The target is a type II toxin-antitoxin system RelE/ParE family toxin from Devosia.

Target sequence: MPLEINRSPKAERDAFSIWDYIAPHNPTAAEKMLRRIDKAIQMLAERPGNGRSYEEFGTGVRIFPVDNYMVFYRHSDTILTVIRILHAARDMTPDLFTD

Starting nanobody, numbered sequentially along the chain: EVQLQASGGGLVQAGGSLRLSCAASGRTSSIRVTAWFRQAPGKEREFVTAIRLVTGSTSYTDSVKGRFTISRDNAKNTVYLEMNSLKPEDTAVYYCATGNPLLPPGVLREEDLNYWGQGTQVTVSS

Predicted starting complex, target first:
């Protein structure tokens, strides 16, 4: 059974930011990028161990790359929590992962 | 296992108003988007409006902008569609649908939404 997908408010805003960055130049590419990220999140709901452990950014935090973006998440036995969706070149600090 | 109950349809004269409701029950904690689609006789189902439930972000198809307002009451797991200044071309079966797509409301497709209510008929007479 795939985990129930829960996205934090910050992750929701991250998705809008990705859209806002790409869509003025190429709305088709923006949609395509977000659909690839969403498909990866759905895969993680089925196989949450596929991401790499990244405890430096918080207890239980895992990461999974999708092109130039990184999906940050945690999981329980029943829920996949998407914490952030950030550009891979961004300077990462632990405060980015607090709700 | 989400069930949706759409209600509020009816017969109204042009220029009139209706309010549609979409009440969700079951496993509602995963729902992030609610959308309204409509299907007029002999036409394909088309997007009308959607709302993201956490942020309140909305999108409307051009033909309803300024006349229709989507809103949410997260405590009641209910989304409303206030339809004002109704025109005969608004006549359709209105369907609500929900899901958890990542995408903004303006680019949603029917396949992005996992749960669909039964339709409610809106008929606008001239």
């Amino acid at each position: 059974m795939p985990l129930e997908i829960n996205r934090s408010p910050k992750a929701e805003r991250d998705a809008f930011s990705i859209w806002d960055y790409i869509a003025p130049h190429n709305p088709t590419a923006a949609e395509k990028m977000l659909r690839r990220i969403d498909k990866a999140i759905q895969m993680l709901a089925e196989r949450p161990g596929n991401g790499r452990s990244y405890e430096e950014f918080g207890t239980g935090v895992r990461i999974f790359p999708v092109d130039n973006y990184m999906v940050f998440y945690r999981h329980s036995d029943t829920i996949l929590t998407v914490i952030r969706i950030l550009h891979a070149a961004r300077d990462m600090t632990p405060d980015l992962f607090t709700d | 296992e989400v069930q949706l109950q759409a209600s509020g349809g009816g017969l109204v004269q042009a220029g009139g108003s209706l309010r549609l409701s979409c009440a969700a029950s079951g496993r509602t904690s995963s729902i992030r988007v609610t959308a309204w689609f409509r299907q007029a006789p002999g036409k394909e189902r088309e997007f009308v409006t959607a709302i993201r439930l956490v942020t309140g972000s909305t999108s409307y198809t051009d033909s309803v902008k300024g006349r229709f307002t989507i809103s949410r009451d997260n405590a009641k797991n209910t989304v409303y569609l206030e339809m004002n200044s109704l025109k005969p071309e608004d006549t359709a079966v209105y369907y609500c649908a929900t899901g958890n797509p990542l995408l903004p409301p303006g680019v949603l497709r029917e396949e992005d939404l996992n749960y669909w209510g039964q339709g409610t008929q809106v008929t606008v007479s001239s």

All structures here are computed, and every statement about binding comes from a prediction of the interface, not a measurement.

The first step changes R to Q at position 109, in the binder's CDR3, and is predicted to weaken binding. R109 forms a salt bridge with the target's E31 and lies against its R35, whereas the neutral Q109 hardly reaches either. The bridge is probably worth more than the cost of having positive charges close together. The starting design remains the template, the best design so far, on which each step builds.

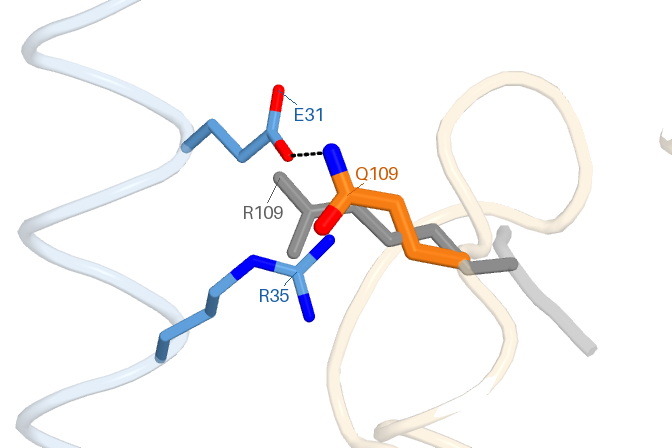
R to Q at position 109, with the old side chain in gray, the new one in orange and the target's E31 and R35 in blue. Here and below, any dashes link polar atoms that lie close in one sampled model; the text goes by what most predictions agree on, which may be fewer bonds.

Changing S to F at position 29, in CDR1, also gives a predicted loss. S29 hydrogen-bonds to E4 on a target strand. F29 only rests against E4, and the binder's neighboring S30 loses its own contact there, suggesting that the rigid ring unsettles this part of the loop.

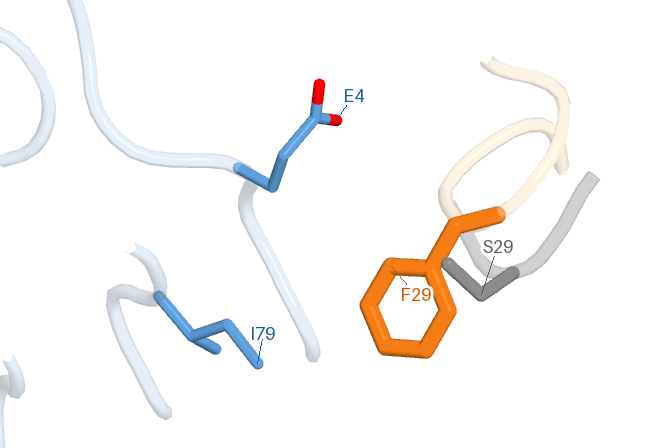
S to F at position 29, beside the target's E4 and I79.

With P to D at position 101, in CDR3, the design is expected to be a weaker binder. The backbone of P101 hydrogen-bonds to the target's R7, but D101 makes little contact with R7 or the nearby D38. The binder's N100 also loses its bond to the target's I5, and L102 leaves the target's I37. Proline's rigidity may be what holds these neighbors in place.

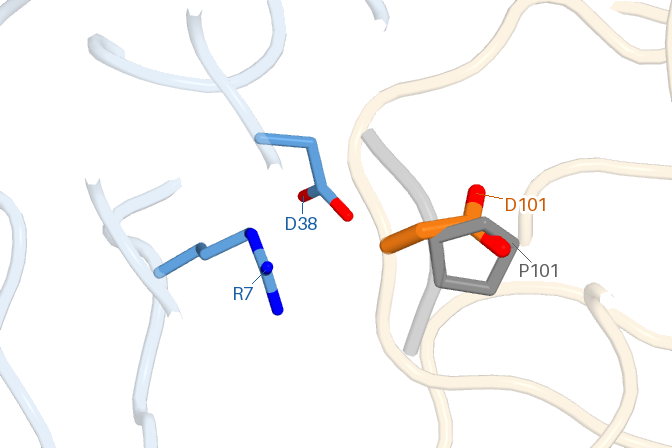
P to D at position 101, with the target's R7 and D38.

Next comes S to R at position 29, which leaves predicted binding about the same. R29 gives up the serine's hydrogen bond and only grazes the target's E4 and I79, forming no salt bridge. That hydrogen bond therefore seems dispensable, and the flexible arginine may be easier to accommodate than phenylalanine. The template keeps S29.

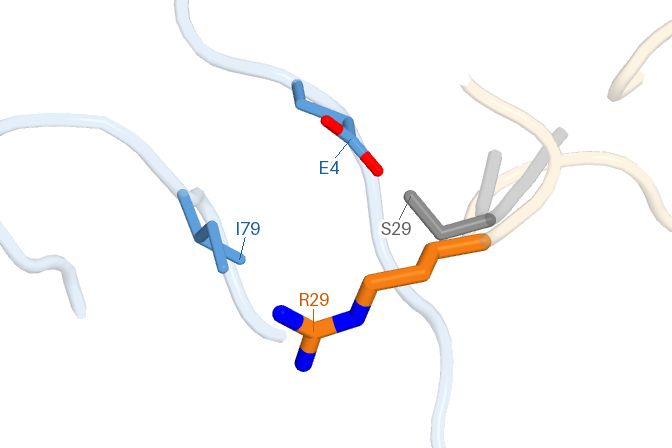
S to R at position 29, near the target's E4 and I79.

Two CDR3 mutations together, N to D at position 100 and R to Q at position 109, bring a large predicted loss. In the template, N100 hydrogen-bonds to the target's R7 and to the backbone of I5, while R109 pairs with E31. The mutant cannot be placed reliably on the target. Q109 alone has a milder effect, so D100 probably adds to the damage, perhaps because aspartate cannot donate a side-chain hydrogen bond as asparagine does.

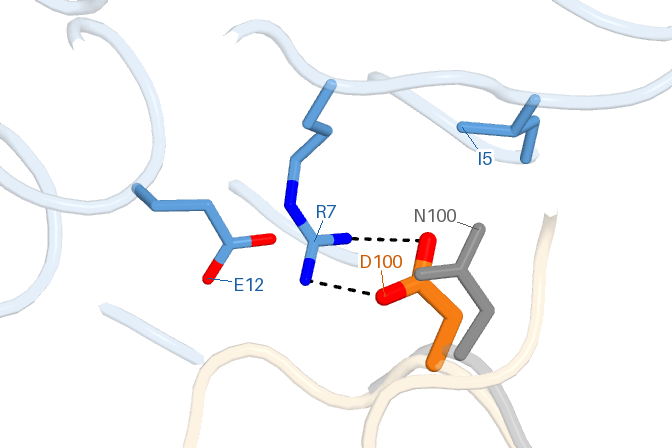
N to D at position 100, with the target's I5, R7 and E12.

Combining R to N at position 52, in CDR2, with L to V at position 103, in CDR3, is predicted to improve binding. N52 keeps the arginine's contact with the target's F16, giving up a salt bridge with E12 but also escaping the like charge of R7. V103 stays against the target's R35 and lets go of L34, which the binder's L102 now touches. The binder's R32 gains a hydrogen bond to the backbone of R7, and its V54 meets E12. Smaller side chains may let the loops settle closer, though neither mutation can be credited alone. This design becomes the template.

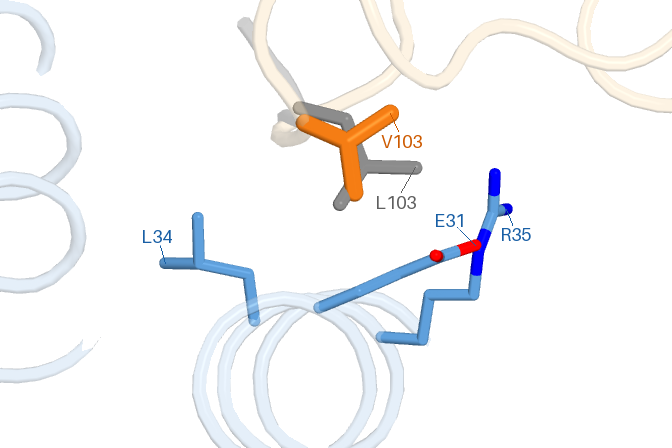
L to V at position 103, with the target's E31, L34 and R35.

The design with V to R at position 103 comes out far behind in the prediction. V103 lies against the target's R35, and with arginine there the model finds no dependable binding arrangement. A long, positive side chain plausibly crowds and repels R35.

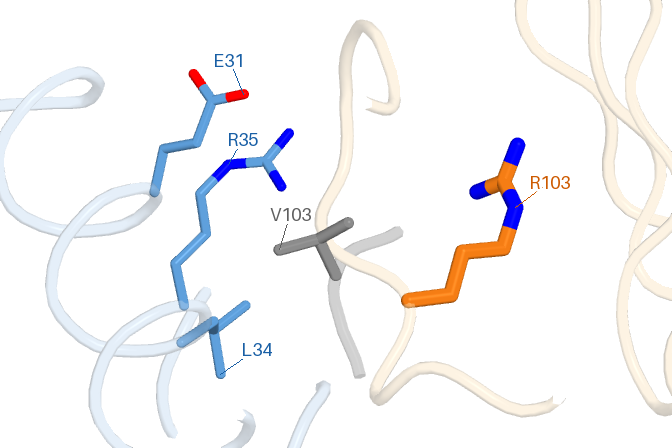
V to R at position 103, facing the target's E31, L34 and R35.

N to D at position 100, this time with P to L at position 104, is predicted to impair binding severely. The template's N100 bonds to the target's I5 and R7, and P104 sits against its aromatic F16 and W19. The mutant's position on the target is uncertain. Both designs carrying D100 fare badly in the prediction, but losing a proline could also deform CDR3, so the blame cannot be divided.

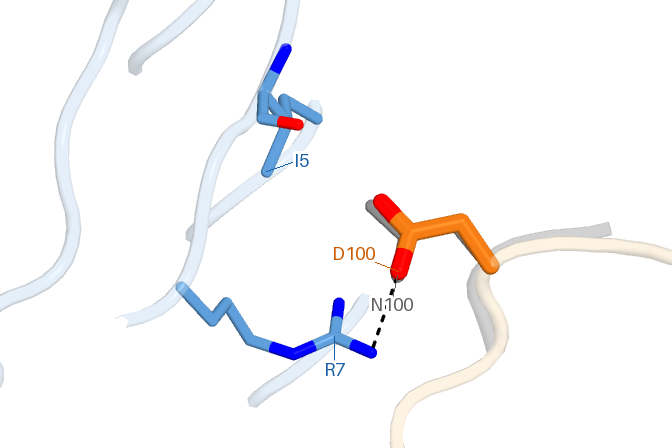
N to D at position 100, beside the target's I5 and R7.

L to Y at position 102 produces a large predicted loss. The binder's L102 nestles among the target's R7, A15, L34, I37, D38 and I85, with a backbone hydrogen bond to D38. No convincing complex emerges with tyrosine. This largely hydrophobic pocket probably lacks room for an aromatic ring.

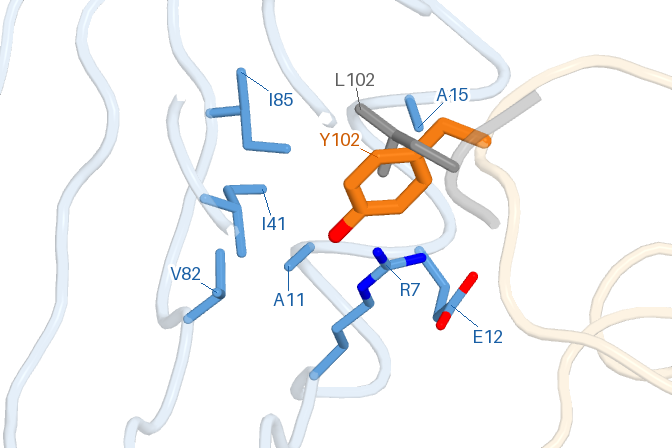
L to Y at position 102, among target residues including R7, A15, I41 and I85.

After L to D at position 108, in CDR3, the design is expected to be a much weaker binder. L108 has no consistent contact with the target, yet the mutant has no reliable placement, so direct contacts do not explain the result. The leucine may support the fold of the loop.

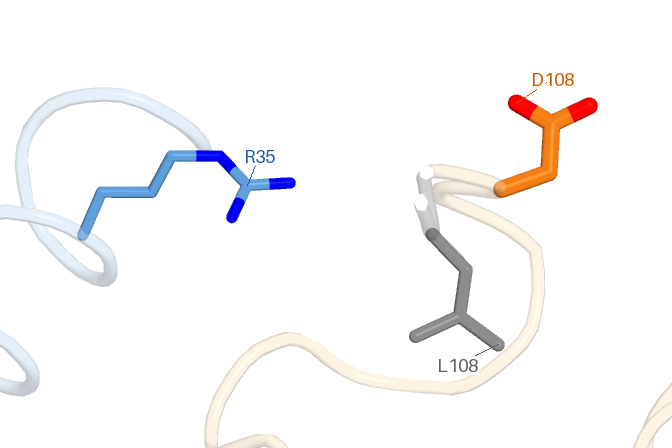
L to D at position 108, with the target's R35.

Changing V to E at position 107, also in CDR3, is predicted to weaken binding. V107 touches the target's W19 and E31, and its backbone hydrogen-bonds to R35. E107 retains the W19 contact and the bond but puts a negative charge near E31. Repulsion is the likely cost.

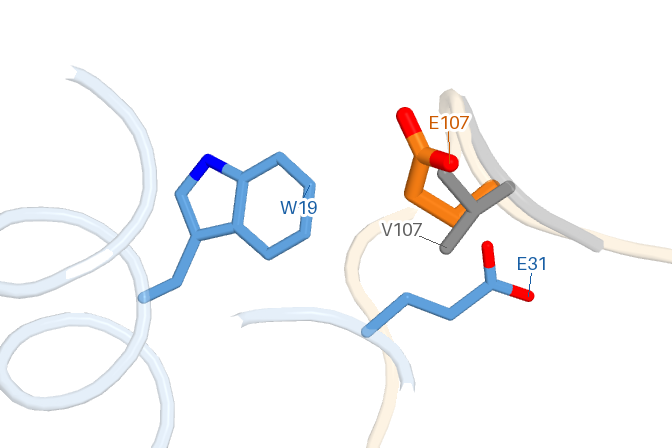
V to E at position 107, beside the target's W19 and E31.

T to V at position 55, in CDR2, comes out ahead in the prediction. T55 touches the target's F16, while V55 lies against both F16 and E12. Valine has nearly the shape of threonine, with a methyl in place of the hydroxyl, which probably suits the nonpolar ring and the carbon portion of the glutamate. V55 joins the template.

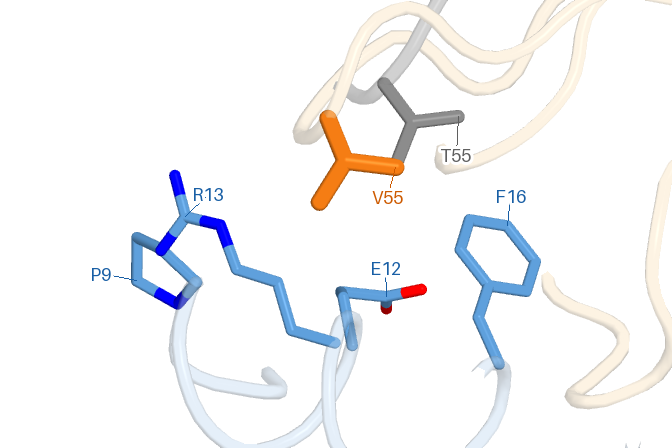
T to V at position 55, facing the target's P9, E12, R13 and F16.

R to H at position 32, in CDR1, makes no clear difference to predicted binding. In this template, R32 hydrogen-bonds to the target's N6 and the backbone of R7, and forms a salt bridge with E12. H32 simply rests against N6 and R7, while the binder's S30 gains a hydrogen bond to the target's E4. The new contacts may offset the lost ones. R32 is retained.

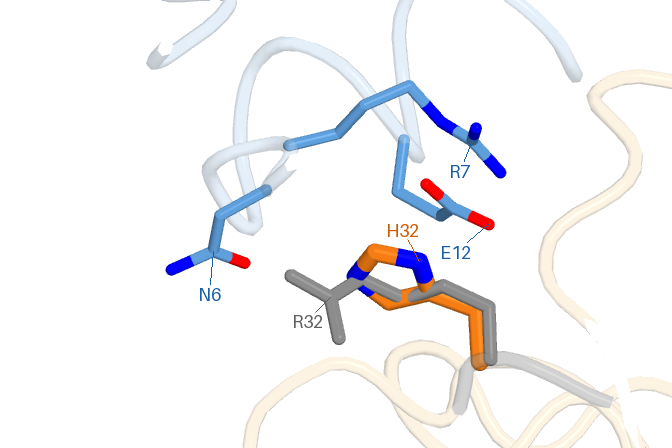
R to H at position 32, with the target's N6, R7 and E12.

N to S at position 52 is predicted to impair binding. By now N52 hydrogen-bonds to the target's E12 as well as touching F16, and the shorter serine holds on to neither. The binder's V54, V55 and S57 lose contact with the target's P9, E12 and F16, respectively. Asparagine seems to have the reach to steady CDR2 against this helix.

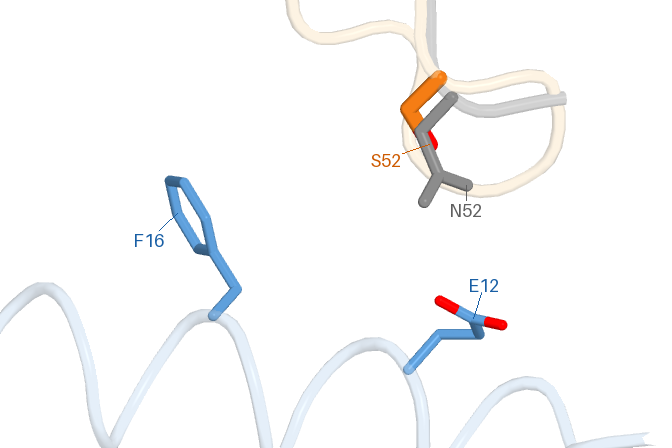
N to S at position 52, near the target's E12 and F16.

Pairing V to G at position 55 with L to F at position 102 gives a large predicted loss. G55 has no side chain to lay against the target's E12 and F16. F102 touches the same pocket residues as leucine but lacks the backbone hydrogen bond to D38. The binder's N52 also parts from E12 and F16, and R32 loses its bond to the backbone of the target's R7. A loosened CDR2, an overfilled pocket or both could be responsible.

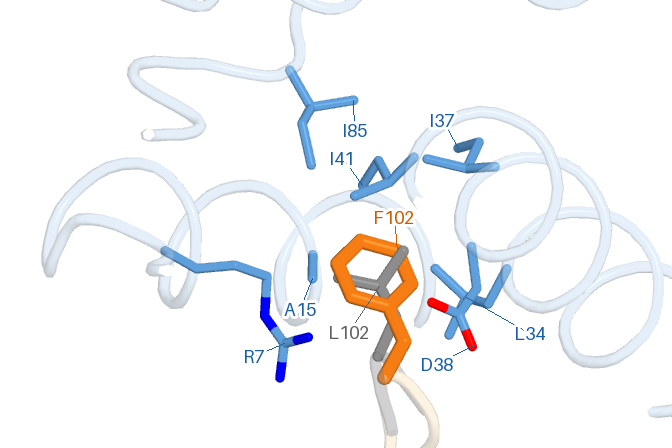
L to F at position 102, among target residues including A15, L34, I37 and D38.

With V to G at position 103, the design falls far behind in the prediction. V103 leans on the target's R35, whereas G103 only brushes A15, F16 and L34. The binder's V107 loses its hydrogen bond to R35, and R32 its bond to the backbone of R7. Together with the arginine result, this suggests that the position needs a moderately sized nonpolar side chain to brace the loop.

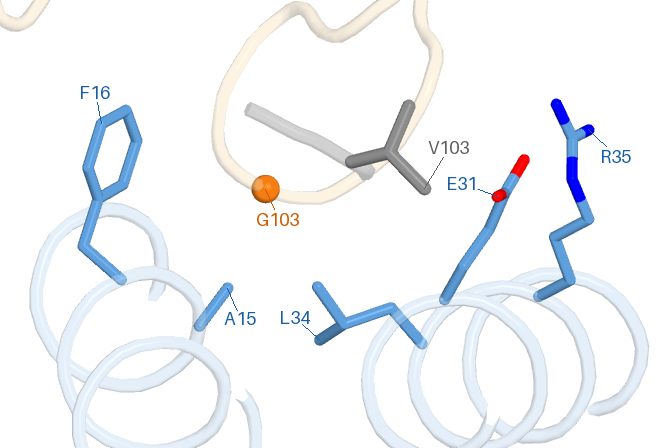
V to G at position 103, with the target's A15, F16, E31, L34 and R35.

S to N at position 57, in CDR2, is predicted to strengthen binding. Both residues touch the target's F16, and the only other change brings the binder's R32 near the like-charged R7. The contacts do not explain the gain, although the larger amide might cover the ring better. N57 enters the template.

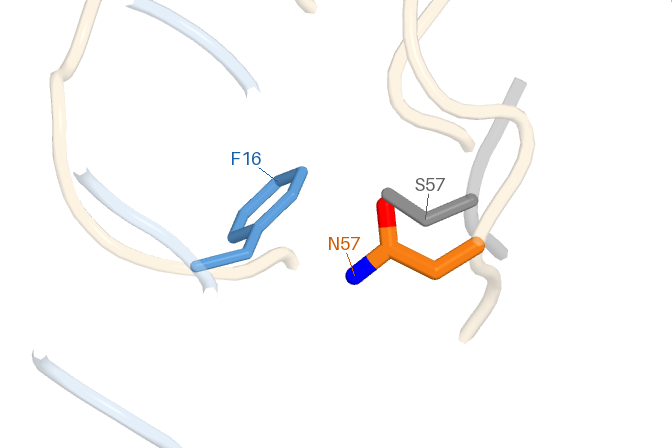
S to N at position 57, against the target's F16.

This template is the best design overall. It carries R to N at position 52, T to V at position 55, S to N at position 57 and L to V at position 103. Its interface is modelled with confidence, and it is expected to be a much stronger binder than the starting design.

Final sequence: EVQLQASGGGLVQAGGSLRLSCAASGRTSSIRVTAWFRQAPGKEREFVTAINLVVGNTSYTDSVKGRFTISRDNAKNTVYLEMNSLKPEDTAVYYCATGNPLVPPGVLREEDLNYWGQGTQVTVSS

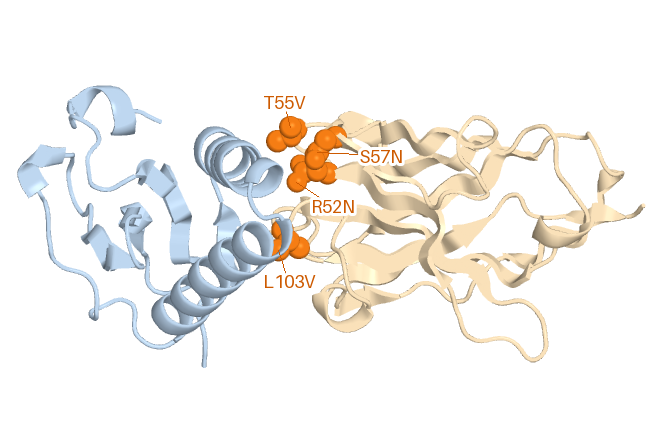
The final complex, with the target in pale blue, the binder in pale orange and the side chains that differ from the start as orange spheres.

Against this target, the predictions favor a binder anchored by CDR3. Leucine at 102 fills the pocket between the target's helices and strands, while N100 and P101 supply hydrogen bonds to the target's I5 and R7. A medium-sized aliphatic residue at 103 lies on the target's R35, and P104 and V107 cover its W19. Charges pair across the interface, the binder's R109 with E31 and its D112 with R35.

In CDR2, the predictions favor neutral side chains large enough to reach the target's E12 and F16: asparagine at 52 and 57, and valine at 55. CDR1 appears more tolerant, accepting arginine at 29 or histidine at 32 without a predicted gain.

The predictions argue against aromatic rings at binder positions 29 and 102, arginine or glycine at 103, serine at 52 and glutamine at 109. They also disfavor acidic residues at 101, 107 and 108, and probably at 100, although that mutation is only tested alongside others.